# Minibinder mutations against alpha-galactosidase

The target is alpha-galactosidase from *Acrobeloides nanus*.

Target sequence: MWLKSLLLLLVVLEYADSLNNGLASPCSQWGNSVLQMIDYFVANQDKLIPVQGPGFFHDPDMIIVGNNAITPDQARAQMSIWSIWSAPLIMSNDLRDLPPGHKEILLNKYVIAVDQDPLGIMGRMVVQKGNIMTFVKAMTPSYSFVLSDVGLNNTKGYNVIDLWAQKVVGTYLPSSTYTATVNATGVHFIKAIALA

Starting binder: GRSRDDLDLVRYVYLFLISSARLPYNAARRRHVVRSVRPAFEQLLRRSTSEEDRRVFRESLAILARSSSPAALQRVARKLDEVFGAGAPLSP

The two are predicted to dock like this:
């Protein structure tokens, strides 16, 4: 494949602008720390987006997933927006005491993968209709396979080395999915060393 | 071996460390992360039944006691990924 393809992700968010869906108090954590930050980042995104990437990421403040003051829908909304911005996912609450409903929201591997995209491009709000915002994020193209699907069946697992990056990627089992970025006309070259 | 709750805690710690390394200009935020993860490593130490795992947690605490630099956070995060598979966000 010769084309550089960016994977575009679309997040459709419904949020109450501070005035219509329940009179958010000035002291509301959702209104004060999440909605106001979303308004600020959206209003300034033309200035913020071009400067973000590896080495410099904007910090829209801590996520409040795990806080009883917000609903699960609000938690998923913040997690989604912070992830599409590639923002730091730093929780203000105690790591040891995550409620089960919020734990799954925070640990969603697919959402975190958007946040941790290697290009780190901040997503852009592209359309707003009333309280509904649509965001788009350019993502690093990736390729994935399950190790057993390509014949790597050692039940003890494998250490995987990225040869051109000269680094150990990690340890994988036959049931594990390996994911790599591959530039157009590029290569990703790994060695899987069977564990005893 | 490893309990599900403990593995989840390791994954939270990993997420905090890699996220804060994105803020090389914000030492206060990185210090907050170190303060937040220290009790988590202490709990993991108390609950672990594996000496290999306990060694990783002790070494991680020692590194973070000396530095909150992005490099120190990344070093600890890489070790958690190597030992626990914490950093495969695209893995099932």
């Amino acid at each position: 494949m010769w084309l550089k393809s960016l994977l575009l992700l679309l997040v459709v968010l419904e949020y109450a602008d501070s005035l219509n869906n329940g009179l958010a108090s000035p002291c509301s954590q959702w209104g004060n720390s999440v909605l106001q930050m979303i308004d600020y980042f959206v209003a300034n995104q033309d200035k913020l987006i071009p400067v973000q990437g590896p080495g410099f990421f904007h910090d829209p403040d801590m996520i409040i997933v795990g806080n009883n003051a917000i609903t699960p829908d609000q938690a998923r909304a913040q997690m989604s927006i912070w992830s599409i911005w590639s923002a730091p996912l730093i929780m203000s609450n105690d790591l040891r005491d995550l409620p089960p409903g919020h734990k799954e929201i925070l640990l969603n591997k697919y959402v975190i993968a958007v946040d941790q995209d290697p290009l780190g491009i901040m997503g852009r709000m592209v359309v707003q209709k009333g309280n509904i915002m649509t965001f788009v994020k350019a993502m690093t193209p990736s390729y994935s396979f399950v190790l057993s699907d390509v014949g790597l069946n050692n039940t003890k697992g494998y250490n995987v080395i990225d040869l051109w990056a000269q680094k150990v990627v990690g340890t994988y089992l036959p049931s594990s999915t390996y994911t790599a970025t591959v530039n157009a006309t590029g290569v990703h070259f790994i060695k899987a060393i069977a564990l005893a | 071996g490893r309990s599900r709750d403990d593995l989840d805690l390791v994954r939270y710690v990993y997420l905090f460390l890699i996220s804060s390394a994105r803020l090389p200009y914000n030492a206060a935020r990185r210090r907050h992360v170190v303060r937040s993860v220290r009790p988590a490593f202490e709990q993991l130490l108390r609950r672990s039944t594996s000496e290999e795992d306990r060694r990783v947690f002790r070494e991680s605490l020692a590194i973070l006691a000396r530095s909150s630099s992005p490099a120190a956070l990344q070093r600890v995060a890489r070790k958690l990924d190597e030992v626990f598979g914490a950093g495969a966000p695209l893995s099932p």

All structures and binding effects here are computed, and it would take experiments to confirm them.

## Round 1: Tyr25 to Arg

The prediction for binder Tyr25 to Arg places it below the running best, here the starting design. In the binder's loop, tyrosine rests against target Phe56 and hydrogen-bonds to the backbone of target Phe57. Arginine still touches Phe56 but gives up the bond and the aromatic ring. Tyr25 stays.

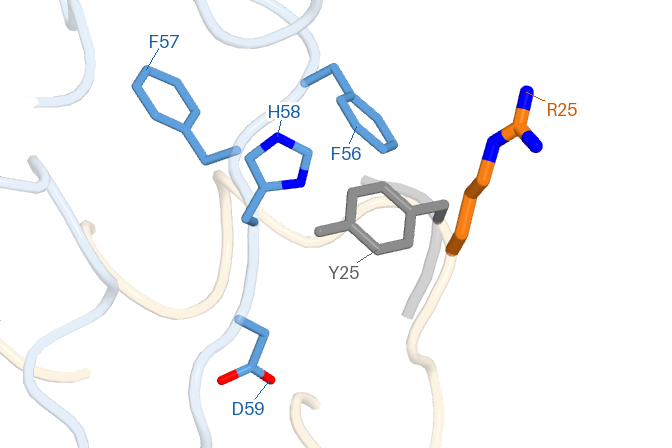
Binder Tyr25 (gray) to Arg (orange), with target Phe56, Phe57, His58 and Asp59 in blue. Dashes in these pictures mark polar contacts in a single prediction; the discussion ignores those that don't recur across predictions.

## Round 2: Asp5 to Glu

For Asp5 to Glu, the predicted call is reduced binding. Aspartate, in the binder's first helix, forms a salt bridge with target Lys103, while glutamate finds no lasting partner. The charge is the same, so the extra methylene probably misplaces it. Asp5 stays.

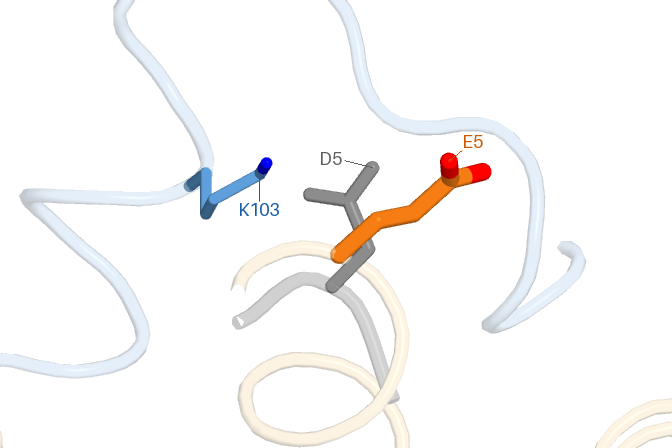
Binder Asp5 to Glu, with target Lys103.

## Round 3: Arg22 to Lys

As a variant of the running best, Arg22 to Lys is predicted to bind about equally well. From the first helix, both side chains form a salt bridge with target Asp115 and hydrogen-bond to the backbones of target Ser86 and Asp115. Both touch target Phe57, though lysine trades target Gln116 for Pro88. Either long, positive side chain appears to serve, and Arg22 stays.

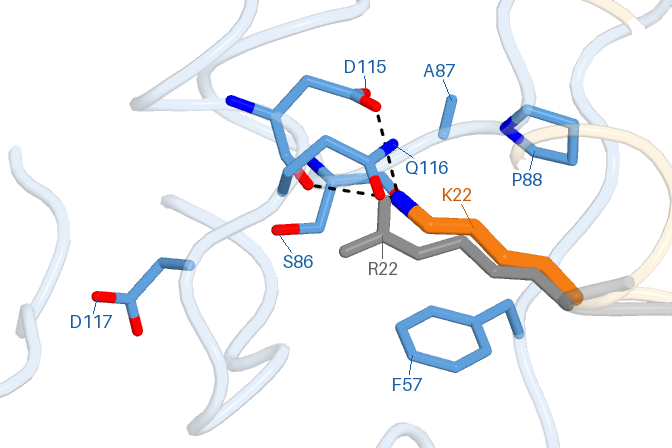
Binder Arg22 to Lys, with target Phe57, Ser86, Pro88, Asp115 and Gln116.

## Round 4: His32 to Trp

With His32 to Trp applied, binding is expected to be roughly maintained. Both rings lie against target Met62 from the binder's second helix, and the larger one reaches no new partner. His32 stays.

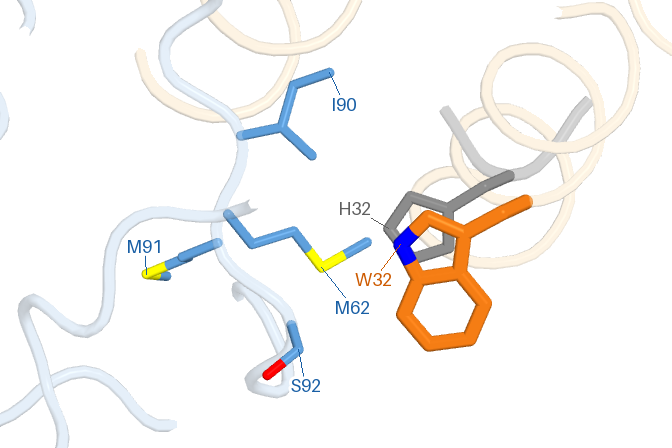
Binder His32 to Trp, with target Met62, Ile90, Met91 and Ser92.

## Round 5: Tyr12 to Leu

On changing Tyr12 to Leu, predicted binding goes up. This first-helix tyrosine contacts target Leu95, Leu98, Lys103, Leu106 and Leu107, of which leucine keeps Leu98, Leu106 and Leu107. Elsewhere, binder Leu90 gains target Tyr110 and binder Leu15 loses target Leu106. A smaller, wholly nonpolar side chain may fit this leucine-rich patch better, even while touching less of it. Leu12 is carried forward.

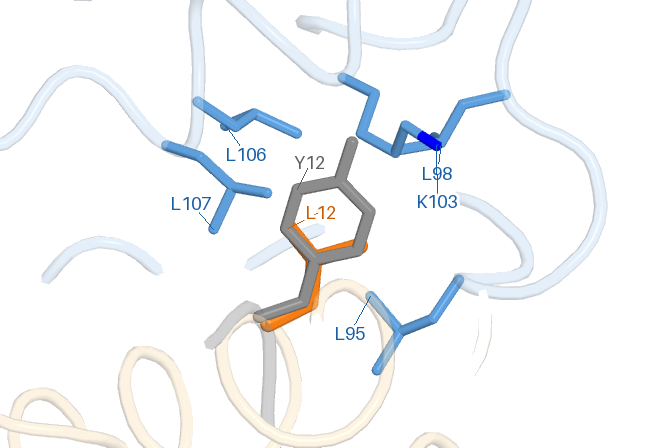
Binder Tyr12 to Leu, with target Leu95, Leu98, Lys103, Leu106 and Leu107.

## Round 6: Ser20 to Gly

Modelling Ser20 to Gly places it above the running best. Either residue, in the first helix, only grazes target Ile90, but binder Leu23 now settles against that isoleucine. Glycine usually costs helix stability, yet removing the side chain may allow a closer approach here. Gly20 is carried forward.

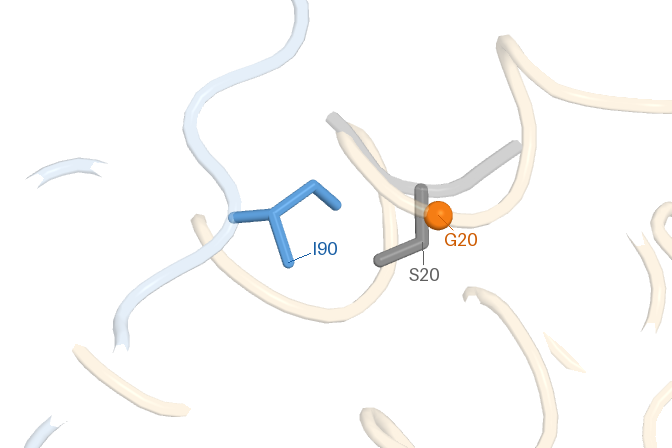
Binder Ser20 to Gly, with target Ile90.

## Round 7: Tyr25 to Ile

For Tyr25 to Ile, the computed verdict is weaker binding. Both loop residues touch target Phe56, and the running best already lacks Tyr25's earlier hydrogen bond. Since arginine also fares worse, the likely shared cause is loss of an aromatic ring against Phe56. Tyr25 stays.

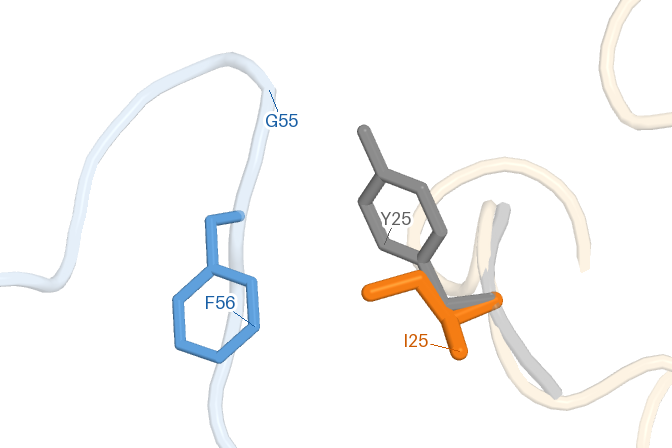
Binder Tyr25 to Ile, with target Gly55 and Phe56.

## Round 8: Val13 to Met

The Val13 to Met variant is modelled as about as effective as the running best. Both side chains merely brush target Leu95 from the first helix. Binder Arg11 picks up contact with target Leu107 and a hydrogen bond to its backbone, without evident benefit. Val13 stays.

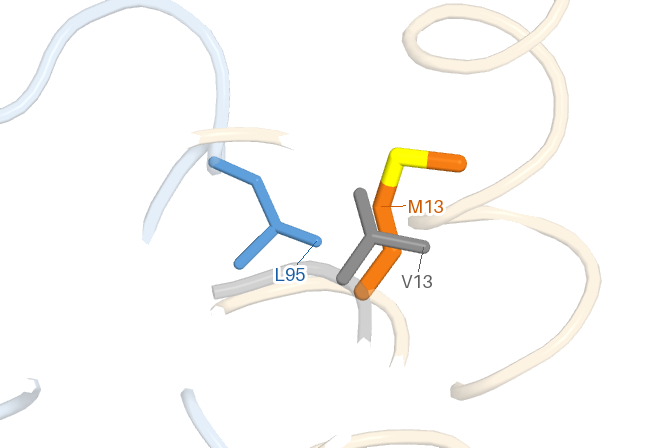
Binder Val13 to Met, with target Leu95.

## Round 9: Ser19 to Val

With Ser19 to Val applied, predicted binding is largely maintained. Valine keeps this first-helix position against target Pro88 and Leu89 but loses serine's hydrogen bond to the Leu89 backbone. Among other shifts, binder Arg22 gains hydrogen bonds to target Gln116 and loses its bond to target Ser86. Gains and losses may cancel. Ser19 stays.

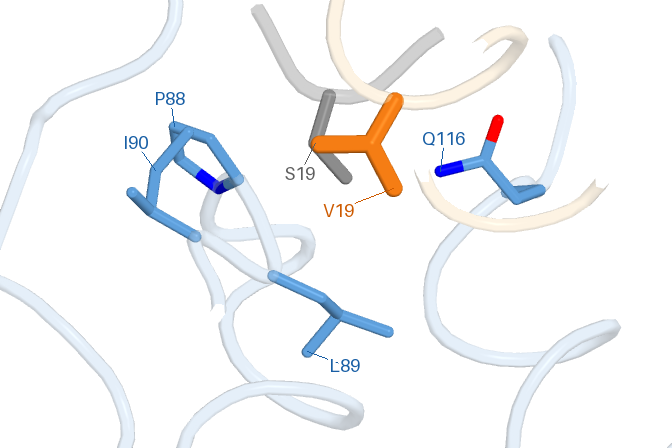
Binder Ser19 to Val, with target Pro88, Leu89, Ile90 and Gln116.

## Round 10: Arg22 to Thr

On changing Arg22 to Thr, predicted binding goes down. Threonine retains only target Phe57, losing the salt bridge to target Asp115, the backbone hydrogen bonds and contact with target Pro88 and Gln116. Given that lysine is tolerated, the site seems to need reach and positive charge. Arg22 stays.

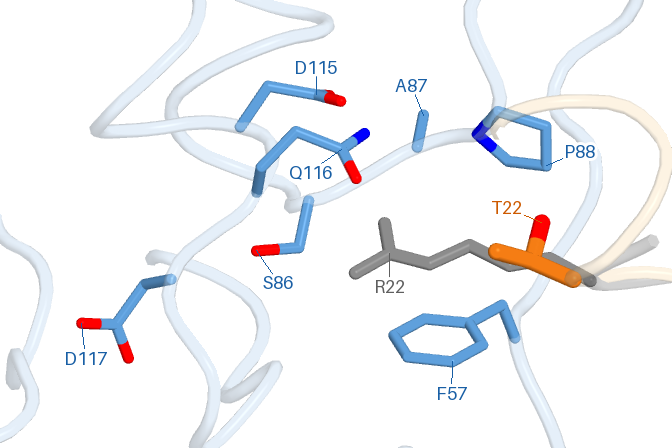
Binder Arg22 to Thr, with target Phe57, Ser86, Pro88, Asp115 and Gln116.

## Round 11: Phe16 to Gln

The prediction for Phe16 to Gln places it above the running best. Phenylalanine, in the first helix, lies against target Ile90, Met91 and Leu95. Glutamine lets go of Leu95 but adds a hydrogen bond to the Met91 backbone, plausibly satisfying a polar group that the ring cannot. Binder Ser19 and Val33 also gain contact with target Ile90, and binder Asn26 hydrogen-bonds to target Asp59. Gln16 is carried forward.

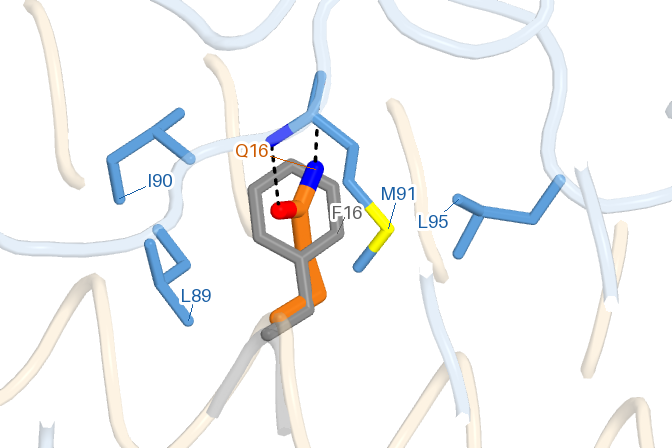
Binder Phe16 to Gln, with target Leu89, Ile90, Met91 and Leu95.

## Round 12: Leu23 to Lys

For Leu23 to Lys, the predicted call is little effect on binding. This loop position keeps target Asp59 and Pro88, exchanging contact with target Ile90 for a hydrogen bond to the target's Phe57 backbone. Binder Asn26 loses its bond to target Asp59 and binder Ile18 leaves target Gln116, perhaps offsetting the gain. Leu23 stays.

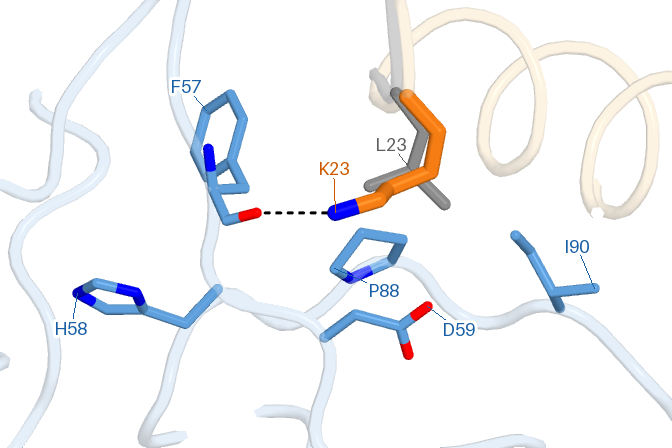
Binder Leu23 to Lys, with target Phe57, Asp59, Pro88 and Ile90.

## Round 13: Pro39 to Gln

As a variant of the running best, Pro39 to Gln is a comparable binder in the prediction. Both residues meet target Arg96 from the second helix, and the amide adds no hydrogen bond to the target. Pro39 stays.

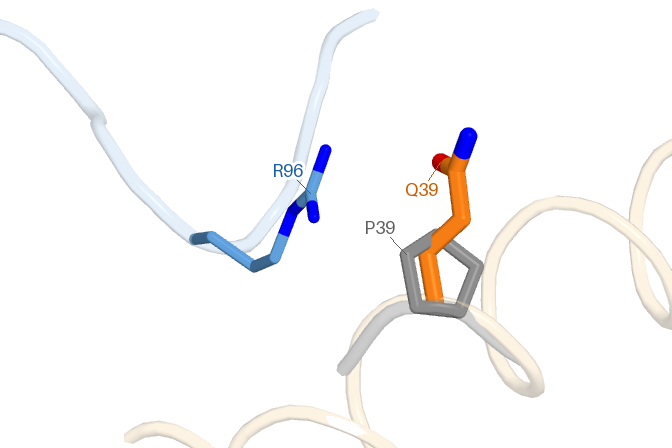
Binder Pro39 to Gln, with target Arg96.

## Round 14: Ala88 to Leu

With Ala88 to Leu applied, binding is expected to remain similar. Alanine, in the binder's tail, has no stable partner. Leucine reaches target Ile112, and binder Pro89 meets target Lys109, but contacts from a possibly mobile tail may count for little. Ala88 stays.

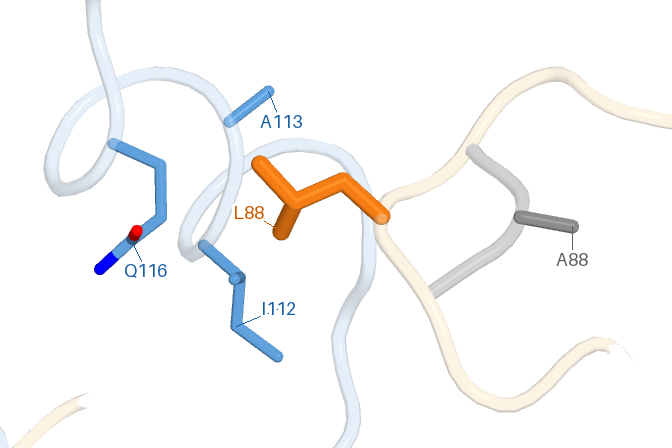
Binder Ala88 to Leu, with the old binder overlaid on the new pose beside target Ile112, Ala113 and Gln116.

## Round 15: Leu90 to Glu

On changing Leu90 to Glu, predicted binding stays about level. Leucine lies against target Lys109 and Tyr110, whereas glutamate only skims Lys109, forming no salt bridge. Again the binder's tail seems to contribute little. Leu90 is retained.

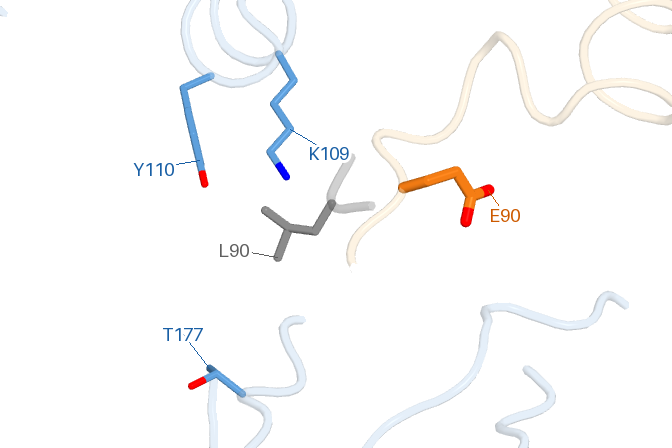
Binder Leu90 to Glu, with target Lys109, Tyr110 and Thr177.

## Round 16: Leu15 to Tyr

Modelling Leu15 to Tyr places it roughly level with the running best. This first-helix position keeps target Ile112 and swaps target Leu89 and Met91 for Leu107. Binder Leu12 takes up target Met91 while binder Ile18 loses target Gln116, suggesting that packing is simply redistributed. Leu15 stays.

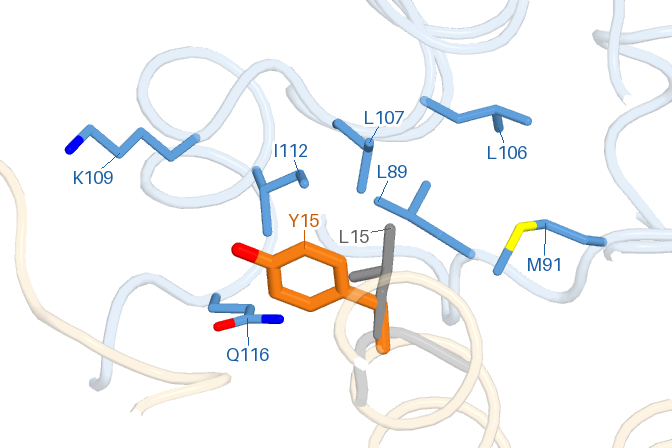
Binder Leu15 to Tyr, with target Leu89, Met91, Leu107, Ile112 and Gln116.

## Round 17: Val13 to Glu

For Val13 to Glu, the computed verdict is essentially unchanged binding. Like valine and methionine, glutamate hardly reaches target Leu95, which probably explains the tolerance. Contacts shift at binder Leu12 and Arg22 with no apparent net effect. Val13 stays.

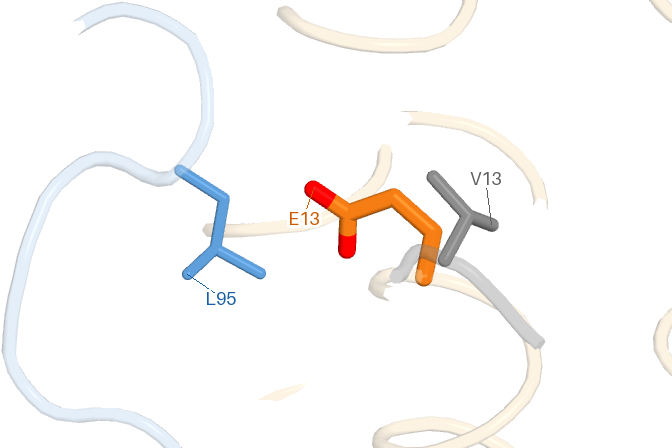
Binder Val13 to Glu, with target Leu95.

## Tyr12 to Leu, Ser20 to Gly and Phe16 to Gln together

The overall best design carries these three mutations and is predicted to bind far better than the start.

Final binder: GRSRDDLDLVRLVYLQLISGARLPYNAARRRHVVRSVRPAFEQLLRRSTSEEDRRVFRESLAILARSSSPAALQRVARKLDEVFGAGAPLSP

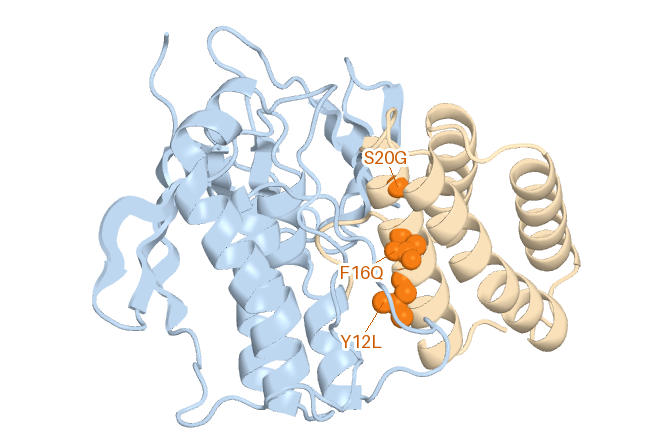
The final complex, with the target pale blue, the binder pale orange and the side chains that differ from the start as orange spheres.

## What the target wants from a binder

The predictions favor a first helix that combines nonpolar packing with well-placed polar groups. On the binder, that means leucine at 12 against the target's leucine patch, glutamine at 16 for the target's Met91 backbone, and glycine at 20 beside target Ile90. They also favor aspartate at 5 for target Lys103, arginine or lysine at 22 for target Asp115, and tyrosine at loop position 25 against target Phe56. Binder Asp8 forms a further salt bridge with target Lys103, as does binder Arg29 with target Asp59 and Asp61, though neither position is varied.

Binder positions 13, 15, 19, 23, 32, 39, 88 and 90 accept the mutations tried without predicted gain. The predictions argue against the bulky rings of tyrosine at 12 and phenylalanine at 16, a longer acid at 5, a short neutral residue at 22, and giving up the aromatic ring at 25.